# Side-chain changes in an antibody Fv against an ANR family regulator

## The covered surface

The binder, an antibody Fv, covered a largely helical surface of an ANR family transcriptional regulator from Pasteurellaceae. That surface combined a charged N-terminal segment, a nonpolar patch around a short loop, and polar faces on the helices to either side of the loop. No experiments were involved: all structures and binding effects described here are computational predictions.

Target sequence, possibly one domain of the protein: MDEKEQKHKEVAEKAAETERNGDYEKAARYWTKASLLTAKSAEFNWCNARSQFCQRMATRPFTGASK

Starting design: VH: EVQLVESGGGLVQPGGSLRLSCATSGYTFDDYVIHWMRQAPGKGLEWVAGIIAYSGITSHNQRFMDRFTISVDKSTSTAYMQMNSLRAEDTAVYYCARGELLEEEGEVGALAVWGQGTLVTVSS VL: DIQMTQSPSSLSASVGDRVTITCRASQDVLSFLNWYQQKPGKAPKLLIYYAKSLQSGVPSRFSGSGSGTDYTLTISSLQPEDFATYYCQQNLNNKSTFGQGTKVEIK

Here is the predicted structure of the unmutated complex.
Amino acid sequence: MDEKEQKHKEVAEKAAETERNGDYEKAARYWTKASLLTAKSAEFNWCNARSQFCQRMATRPFTGASK
Amino acid sequence: EVQLVESGGGLVQPGGSLRLSCATSGYTFDDYVIHWMRQAPGKGLEWVAGIIAYSGITSHNQRFMDRFTISVDKSTSTAYMQMNSLRAEDTAVYYCARGELLEEEGEVGALAVWGQGTLVTVSS
Amino acid sequence: DIQMTQSPSSLSASVGDRVTITCRASQDVLSFLNWYQQKPGKAPKLLIYYAKSLQSGVPSRFSGSGSGTDYTLTISSLQPEDFATYYCQQNLNNKSTFGQGTKVEIK
Repeated sequence: MDEKEQKHKEVAEKAAETERNGDYEKAARYWTKASLLTAKSAEFNWCNARSQFCQRMATRPFTGASK
Repeated sequence: EVQLVESGGGLVQPGGSLRLSCATSGYTFDDYVIHWMRQAPGKGLEWVAGIIAYSGITSHNQRFMDRFTISVDKSTSTAYMQMNSLRAEDTAVYYCARGELLEEEGEVGALAVWGQGTLVTVSS
Repeated sequence: DIQMTQSPSSLSASVGDRVTITCRASQDVLSFLNWYQQKPGKAPKLLIYYAKSLQSGVPSRFSGSGSGTDYTLTISSLQPEDFATYYCQQNLNNKSTFGQGTKVEIK
């Protein structure tokens, strides 16, 4: 496996973990970084879509216990 | 130590073409994004396009997509911008710059390292 | 496309003045906003990234603030070397837009 593609996998996993923890601003930045580390168009597009999702979630007031 | 040097500018007639080069040194080329900006005389900065050096995937300002294309040559650590069908309004200084990567906190897309620029003049 | 509008287009100030420059985005840019200084004949120099973070080597008299669509660059006490043109830049979604610039001139 290409060293860059391995790093892509690691950063994408970090982005997903950060997203699951609700830190959407930081997750968006990790997803964008992951997109820079892959030559696969499908992975690039996926990471940017997740970044955009996280960017939208970062602007919401709160998604916790009750609305 | 990190350097970006643009070249390939010059005088060209309307309808002509030029290829600009952005030669880089002092860092691992494949780890970054290269962006192209332009600035017409006395005017503001305008983003033209960006390219992920590793993948060759590009992002473009739609204003230029039909005439300007960007590419990289990893073996020489150089980015290129091919400009076709040039017009008088394309007269500008063209800059390349390197986008910074995230360390612990993101600064993706912030342009901390710039070349000196290369002048393109489109005149009949 | 996200449009960036700077205000004012130009201003005159004296050494020691507090200067503020604003940048308004056509939509929320989530603090993906950077500030640059440019002197004649030179490439732009990054001052502030991510709305508020000071770039290494930039004097502390420069600061950034704002969120959402409205951002501000402040120079707390203008120095002779600060007479330049200033640009904001949004960089959301791997695309970029610059404001039209603000020229800061000596009064």

Numbering is sequential along each chain, and binder residues are labelled VH or VL. In the starting model, VH covered target Lys4, Glu5, Leu36 to Ala39 and Phe44, while VL met target Glu25, Arg29, Asn48, Gln52, Gln55 and Thr59. Each round applied changes to the running best, initially the starting design, and was judged against it.

## CDR-H2 and the target loop

Round 1 combined VH Ile52Trp, VH Tyr54Ser and VL Phe32Tyr. In CDR-H2, Ile52 had rested against target Leu36 and Phe44, while Tyr54 had hydrogen-bonded to target Asp2 and Glu5 and lain against those residues, Lys4, Leu37, Thr38 and Ala39. Phe32, in CDR-L1, had contacted target Arg29. The variant's predicted interaction lost strength against the running best. It could not be placed reliably on the target. Removing the broad tyrosine contact or crowding position 52 were plausible causes, but the three changes could not be separated.

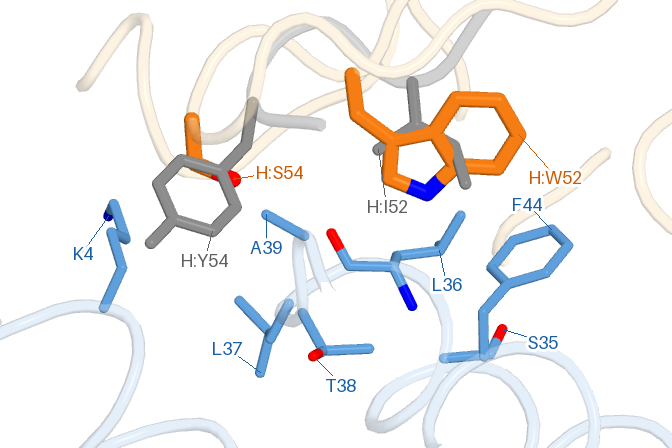
VH Tyr54Ser and Ile52Trp near target Lys4, Leu36 to Ala39 and Phe44, with old side chains gray, new ones orange and target residues blue. Dashes in these pictures mark polar contacts in a single prediction; only those that persist from model to model count as bonds in the text.

Round 2 paired VH Tyr54Thr with VL Asn94Gln, the latter replacing a CDR-L3 residue hydrogen-bonded to target Asn48. With both applied, binding was presumably reduced. No dependable binding geometry emerged. Threonine has a hydroxyl but lacks the reach and flat surface of tyrosine, and the longer glutamine may have misplaced its amide; either could have contributed.

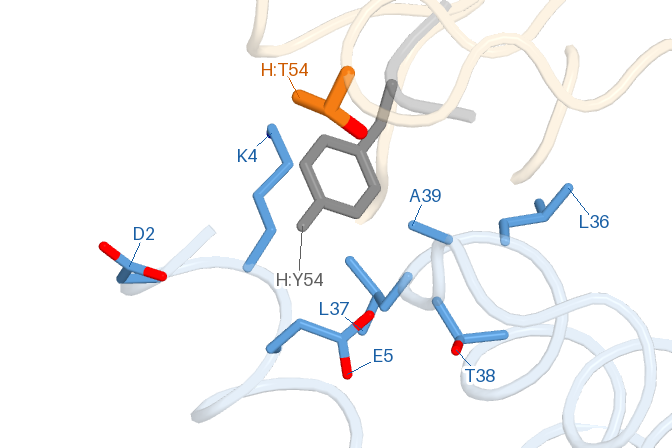
VH Tyr54Thr beside target Asp2, Lys4, Glu5 and Leu36 to Ala39.

Round 3 made the single change VH Ser55Met, at a CDR-H2 residue that had sat against target Ala39. The binder appeared in the prediction to hold the target less tightly. Its position on the target became uncertain. The likely explanation was that the close approach to the target loop left room for serine but not for a long methionine.

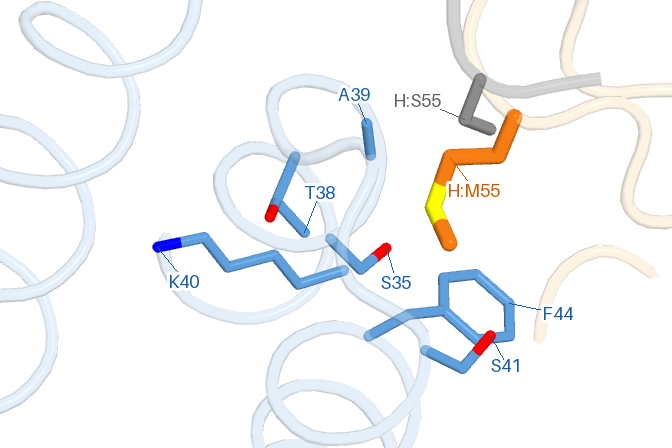
VH Ser55Met near target Thr38, Ala39, Lys40, Ser41 and Phe44.

## Contacts across both domains

Round 4 introduced VH Ile52Leu, VH Leu101Pro and VL Leu30Pro. Ile52 had contacted target Leu36 and Phe44, Leu101 in CDR-H3 had grazed Leu36, and Leu30 in CDR-L1 had met target Gln55 and Thr59. The computed verdict was an equivalent binder, and the changes were not kept. VH Leu52 retained Leu36 but lost Phe44, VH Pro101 brushed target Lys33, and VL Pro30 preserved both of the leucine's contacts. VH Val108 also reached Leu36, which may have offset the small losses.

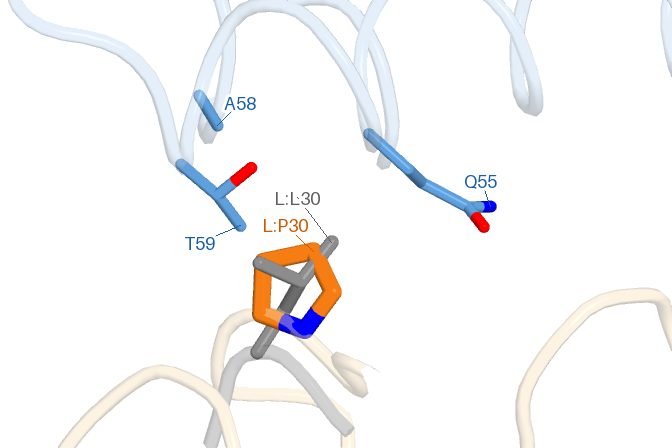
VL Leu30Pro beside target Gln55, Ala58 and Thr59.

Round 5 tested VH Tyr54Arg alone, replacing the ring that bridged the target's N-terminal segment and loop. The modelled interaction lost strength against the running best, and no trustworthy arrangement of the complex was found. Although arginine could in principle pair with target Asp2 or Glu5, its flexible chain probably filled the site poorly, and its charge may have been unwelcome near target Lys4.

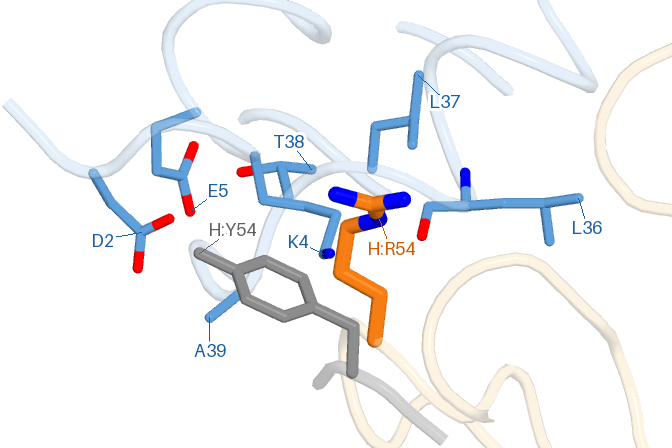
VH Tyr54Arg, laid onto the earlier design's pose, near target Asp2, Lys4, Glu5 and Leu36 to Ala39.

Round 6 combined VH Leu102Ile, VL Phe32Trp and VL Asn91Asp. Leu102, in CDR-H3, had lain against target Arg29 and Lys33, with a backbone hydrogen bond to the latter. Phe32 had touched Arg29, and Asn91 had made no consistent contact. With these changes, binding was presumably maintained, so the running best stood. VL Trp32 covered target Thr32 as well as Arg29, and VH Val108 gained target Leu36, but neither VH Ile102 nor VL Asp91 engaged the target steadily. Gains and losses may have cancelled.

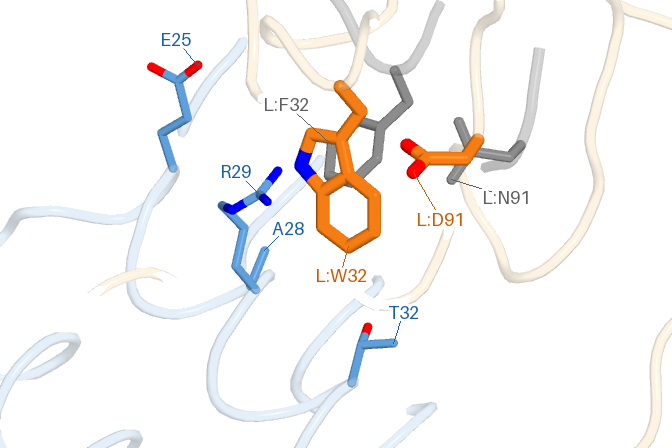
VL Phe32Trp and Asn91Asp with target Glu25, Ala28, Arg29 and Thr32.

Round 7 joined VH Asp31Gly to VH Tyr54His. Asp31, in CDR-H1, had formed a salt bridge with target Lys4, which Tyr54 also touched. The binder was predicted to bind less tightly, and its placement was unresolved. Glycine cannot form the salt bridge and histidine offers a smaller ring with shorter reach, so two neighbouring contacts may have weakened together.

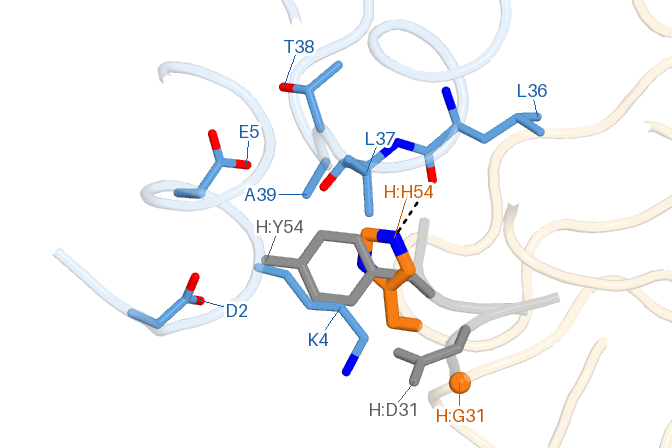
VH Tyr54His and Asp31Gly near target Asp2, Lys4, Glu5 and Leu36 to Ala39.

## The central helix and its flanks

Round 8 made one change, VH Val108Ile, at a CDR-H3 residue that had rested on target Thr32. The computed verdict was an improved binder, which became the running best. Ile108 now lay against target Lys33. The extra carbon probably let the branched side chain reach the aliphatic stem of the lysine, illustrating how a charged residue can also offer nonpolar surface.

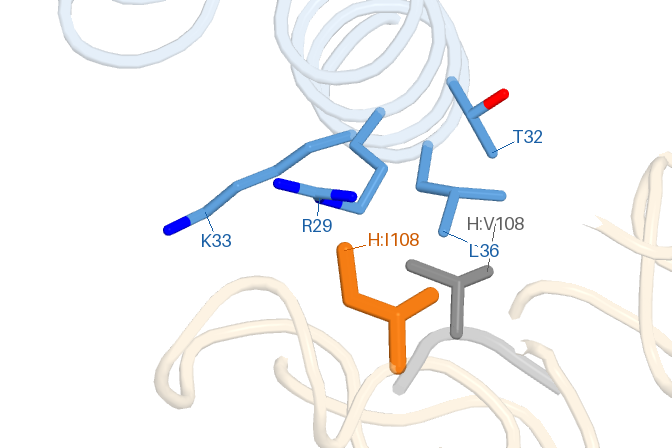
VH Val108Ile beside target Arg29, Thr32, Lys33 and Leu36.

Round 9 combined VH Asp31Pro, VH Ile57Val and VL Leu92Val. Asp31 had paired with target Lys4, Ile57 in CDR-H2 had contacted target Phe44, and Leu92 in CDR-L3 had met target Gln55. The predicted interaction lost a great deal of strength against the running best. The complex had no well-defined geometry. Removing a charge and shortening two nonpolar side chains may have loosened three separate sites, with individual shares unknown.

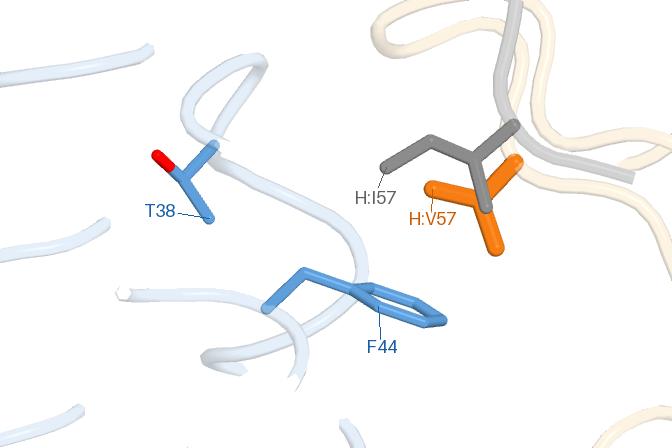
VH Ile57Val, laid onto the earlier design's pose, near target Thr38 and Phe44.

Round 10 introduced VH Asp30Tyr, VL Phe32Trp and VL Tyr50Glu. Asp30, in CDR-H1, had only skimmed target Lys4. Phe32 and the CDR-L2 residue Tyr50 had both contacted target Arg29, the tyrosine also through a hydrogen bond. With these applied, binding was presumably enhanced, and all three were carried forward.

VH Tyr30 settled against Lys4, VL Trp32 covered Arg29 and target Thr32, and VL Glu50 formed a salt bridge with Arg29. VL Leu30 gained a backbone hydrogen bond to the same arginine, while VH Leu101 lost target Leu36. Surrounding an arginine with a carboxylate and a large ring is chemically favorable and may explain the gain. However, no change was isolated, and Trp32 had brought no net benefit with different partners in round 6.

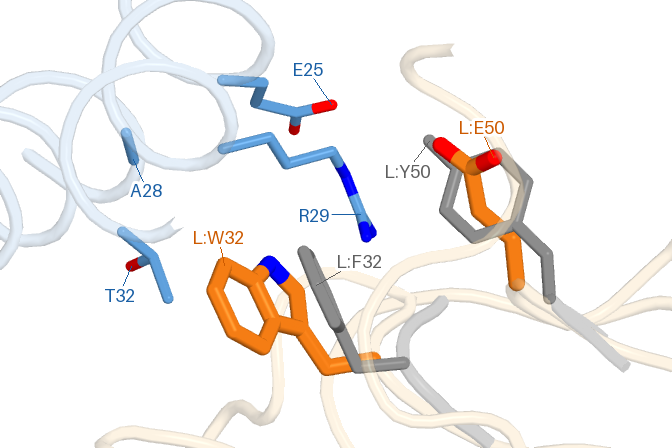
VL Tyr50Glu and Phe32Trp with target Glu25, Ala28, Arg29 and Thr32.

## CDR-H2, CDR-H3 and CDR-L3

Round 11 paired VH Tyr54Val with VL Leu92Ser. Tyr54 had still hydrogen-bonded to target Asp2 and Glu5 and covered Lys4, Glu5 and Leu37 to Ala39, whereas Leu92 had only lightly touched target Gln55. The binder appeared, by prediction, to bind far less tightly. No reliable placement was obtained. The tyrosine had much more contact to lose, making it the likelier cause, though this round could not establish that.

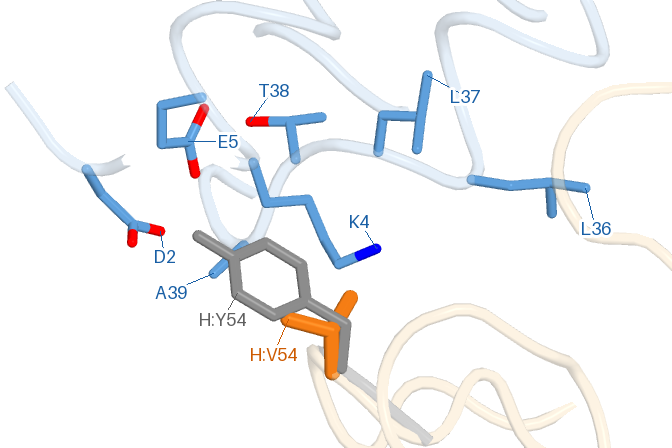
VH Tyr54Val, laid onto the earlier design's pose, near target Asp2, Lys4, Glu5 and Leu36 to Ala39.

Round 12 applied VH Tyr54Val alone, removing the same tyrosine contacts while leaving VL Leu92 in place. The computed verdict was a severely impaired binder. Val54 kept target Lys4, Thr38 and Ala39 but lost Leu37 and all contact with Asp2 and Glu5. A new backbone hydrogen bond between VH Glu104 and target Tyr30 did not compensate. The valine change was thus sufficient for a large loss, probably because it lacked both the hydroxyl and the span of the ring.

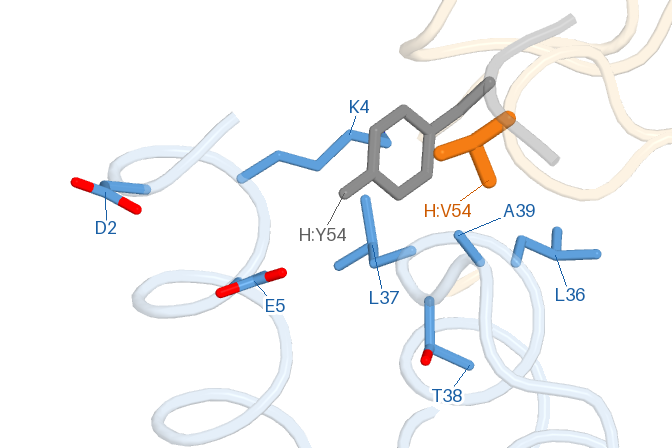
VH Tyr54Val beside target Asp2, Lys4, Glu5 and Leu36 to Ala39.

Round 13 changed two CDR-H3 residues, with VH Glu104Gln and VH Gly109Glu. Glu104 had made marginal contact with target Lys33, and Gly109 had made no lasting contact. The modelled interaction gained strength over the running best, and both changes were kept. Neither new residue touched the target consistently, so their contacts did not explain the result. An indirect effect on loop shape or charge distribution was possible.

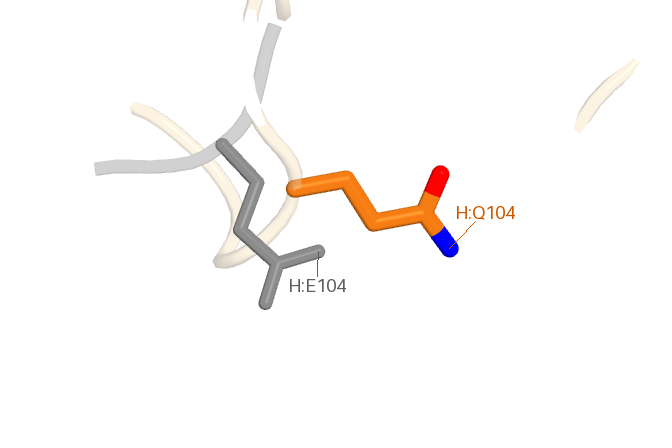
VH Glu104Gln, with no target residue close enough to be drawn.

Round 14 applied VH Tyr54Arg to the updated running best, in which the tyrosine had hydrogen-bonded to target Glu5 and lain against Lys4 and Leu37 to Ala39. With this change, binding was presumably much reduced. Arg54 formed a salt bridge with target Asp2 and retained Lys4, Thr38 and Ala39, but lost Glu5 and Leu37. Elsewhere, VH Asp31 added contact with Lys4 and VL Trp32 with target Ala28. As with valine, the loss of Glu5 and Leu37 suggested that the tyrosine's particular fit mattered, and a new ion pair was no substitute.

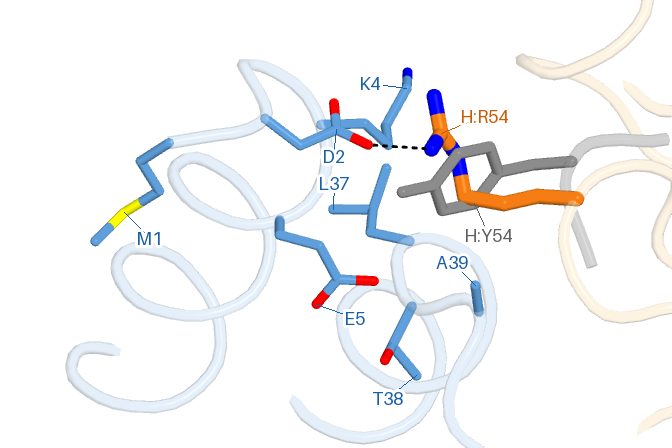
VH Tyr54Arg near target Asp2, Lys4, Glu5 and Leu37 to Ala39.

Round 15 tested VL Leu92Tyr, where the leucine had rested against target Gln55. The binder was expected to bind far less tightly. Tyr92 kept that contact and added a hydrogen bond to Gln55, and VL Trp32 reached target Ala28, but VL Asn93 lost target Gln52. The bulky ring may have displaced CDR-L3, although these modest contact changes did not fully account for the size of the loss.

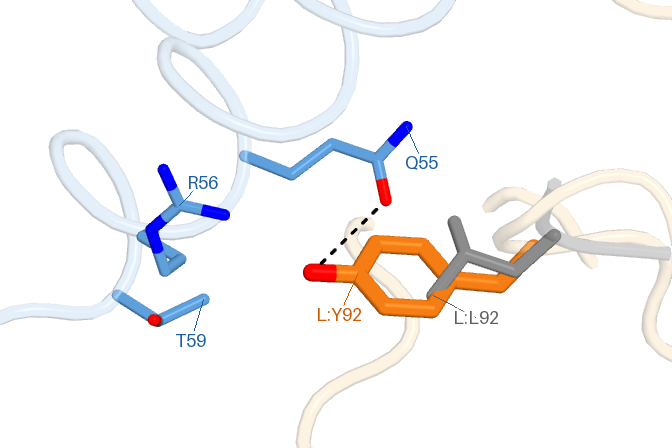
VL Leu92Tyr beside target Gln55, Arg56 and Thr59.

## The resulting complex

The best design overall came from round 13 and carried VH Asp30Tyr, Glu104Gln, Val108Ile and Gly109Glu together with VL Phe32Trp and Tyr50Glu. It was predicted to bind far better than the starting design, with moderate confidence in the modelled interface.

Final design: VH: EVQLVESGGGLVQPGGSLRLSCATSGYTFYDYVIHWMRQAPGKGLEWVAGIIAYSGITSHNQRFMDRFTISVDKSTSTAYMQMNSLRAEDTAVYYCARGELLEQEGEIEALAVWGQGTLVTVSS VL: DIQMTQSPSSLSASVGDRVTITCRASQDVLSWLNWYQQKPGKAPKLLIYEAKSLQSGVPSRFSGSGSGTDYTLTISSLQPEDFATYYCQQNLNNKSTFGQGTKVEIK

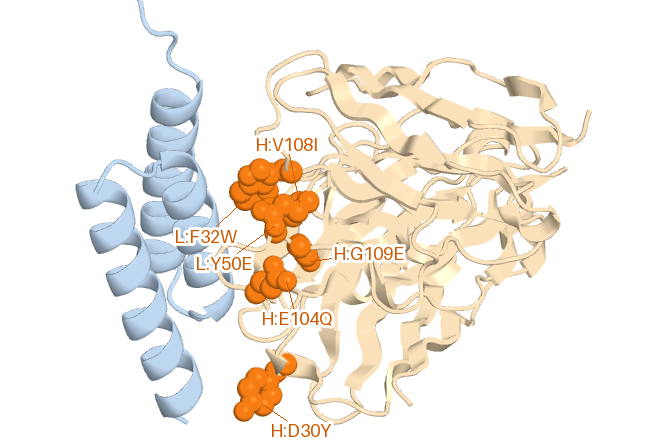
The whole final complex, with the target pale blue, the binder pale orange and side chains that differ from the start as orange spheres.

In this model, VH Ile108 lay against target Arg29, and VH Gly106 made a backbone hydrogen bond to it. The unchanged VH Glu105 formed a salt bridge with target Lys14 and a hydrogen bond with target Tyr30.

## What the target surface favored

Between the target's N-terminal segment and loop, the predictions favored tyrosine at VH 54, spanning target Lys4 and Leu37 to Ala39 while hydrogen-bonding to Glu5. Every variant that replaced it fared worse, although only valine and arginine were tested alone. Beside it, they favored a small serine over methionine at VH 55. The best design flanked target Lys4 with an aromatic ring at VH 30 and a carboxylate at VH 31, and covered target Leu36 and Phe44 with branched nonpolar residues at VH 33, 52 and 57.

Around target Arg29, the predictions favored isoleucine over valine at VH 108 and, as part of a combined change, glutamate at VL 50 with tryptophan at VL 32. Glutamine at VH 104 and glutamate at VH 109 were favored as a pair without a clear structural reason. Along target Asn48, Gln52 and Gln55, the best design kept leucine at VL 92 and hydrogen-bonding asparagines at VL 93 and 94.

The predictions argued most clearly against replacing VH Tyr54 or putting bulky side chains at VH 55 or VL 92, and more tentatively against removing VH Asp31. A new salt bridge or hydrogen bond was not enough when it came at the expense of the existing fit.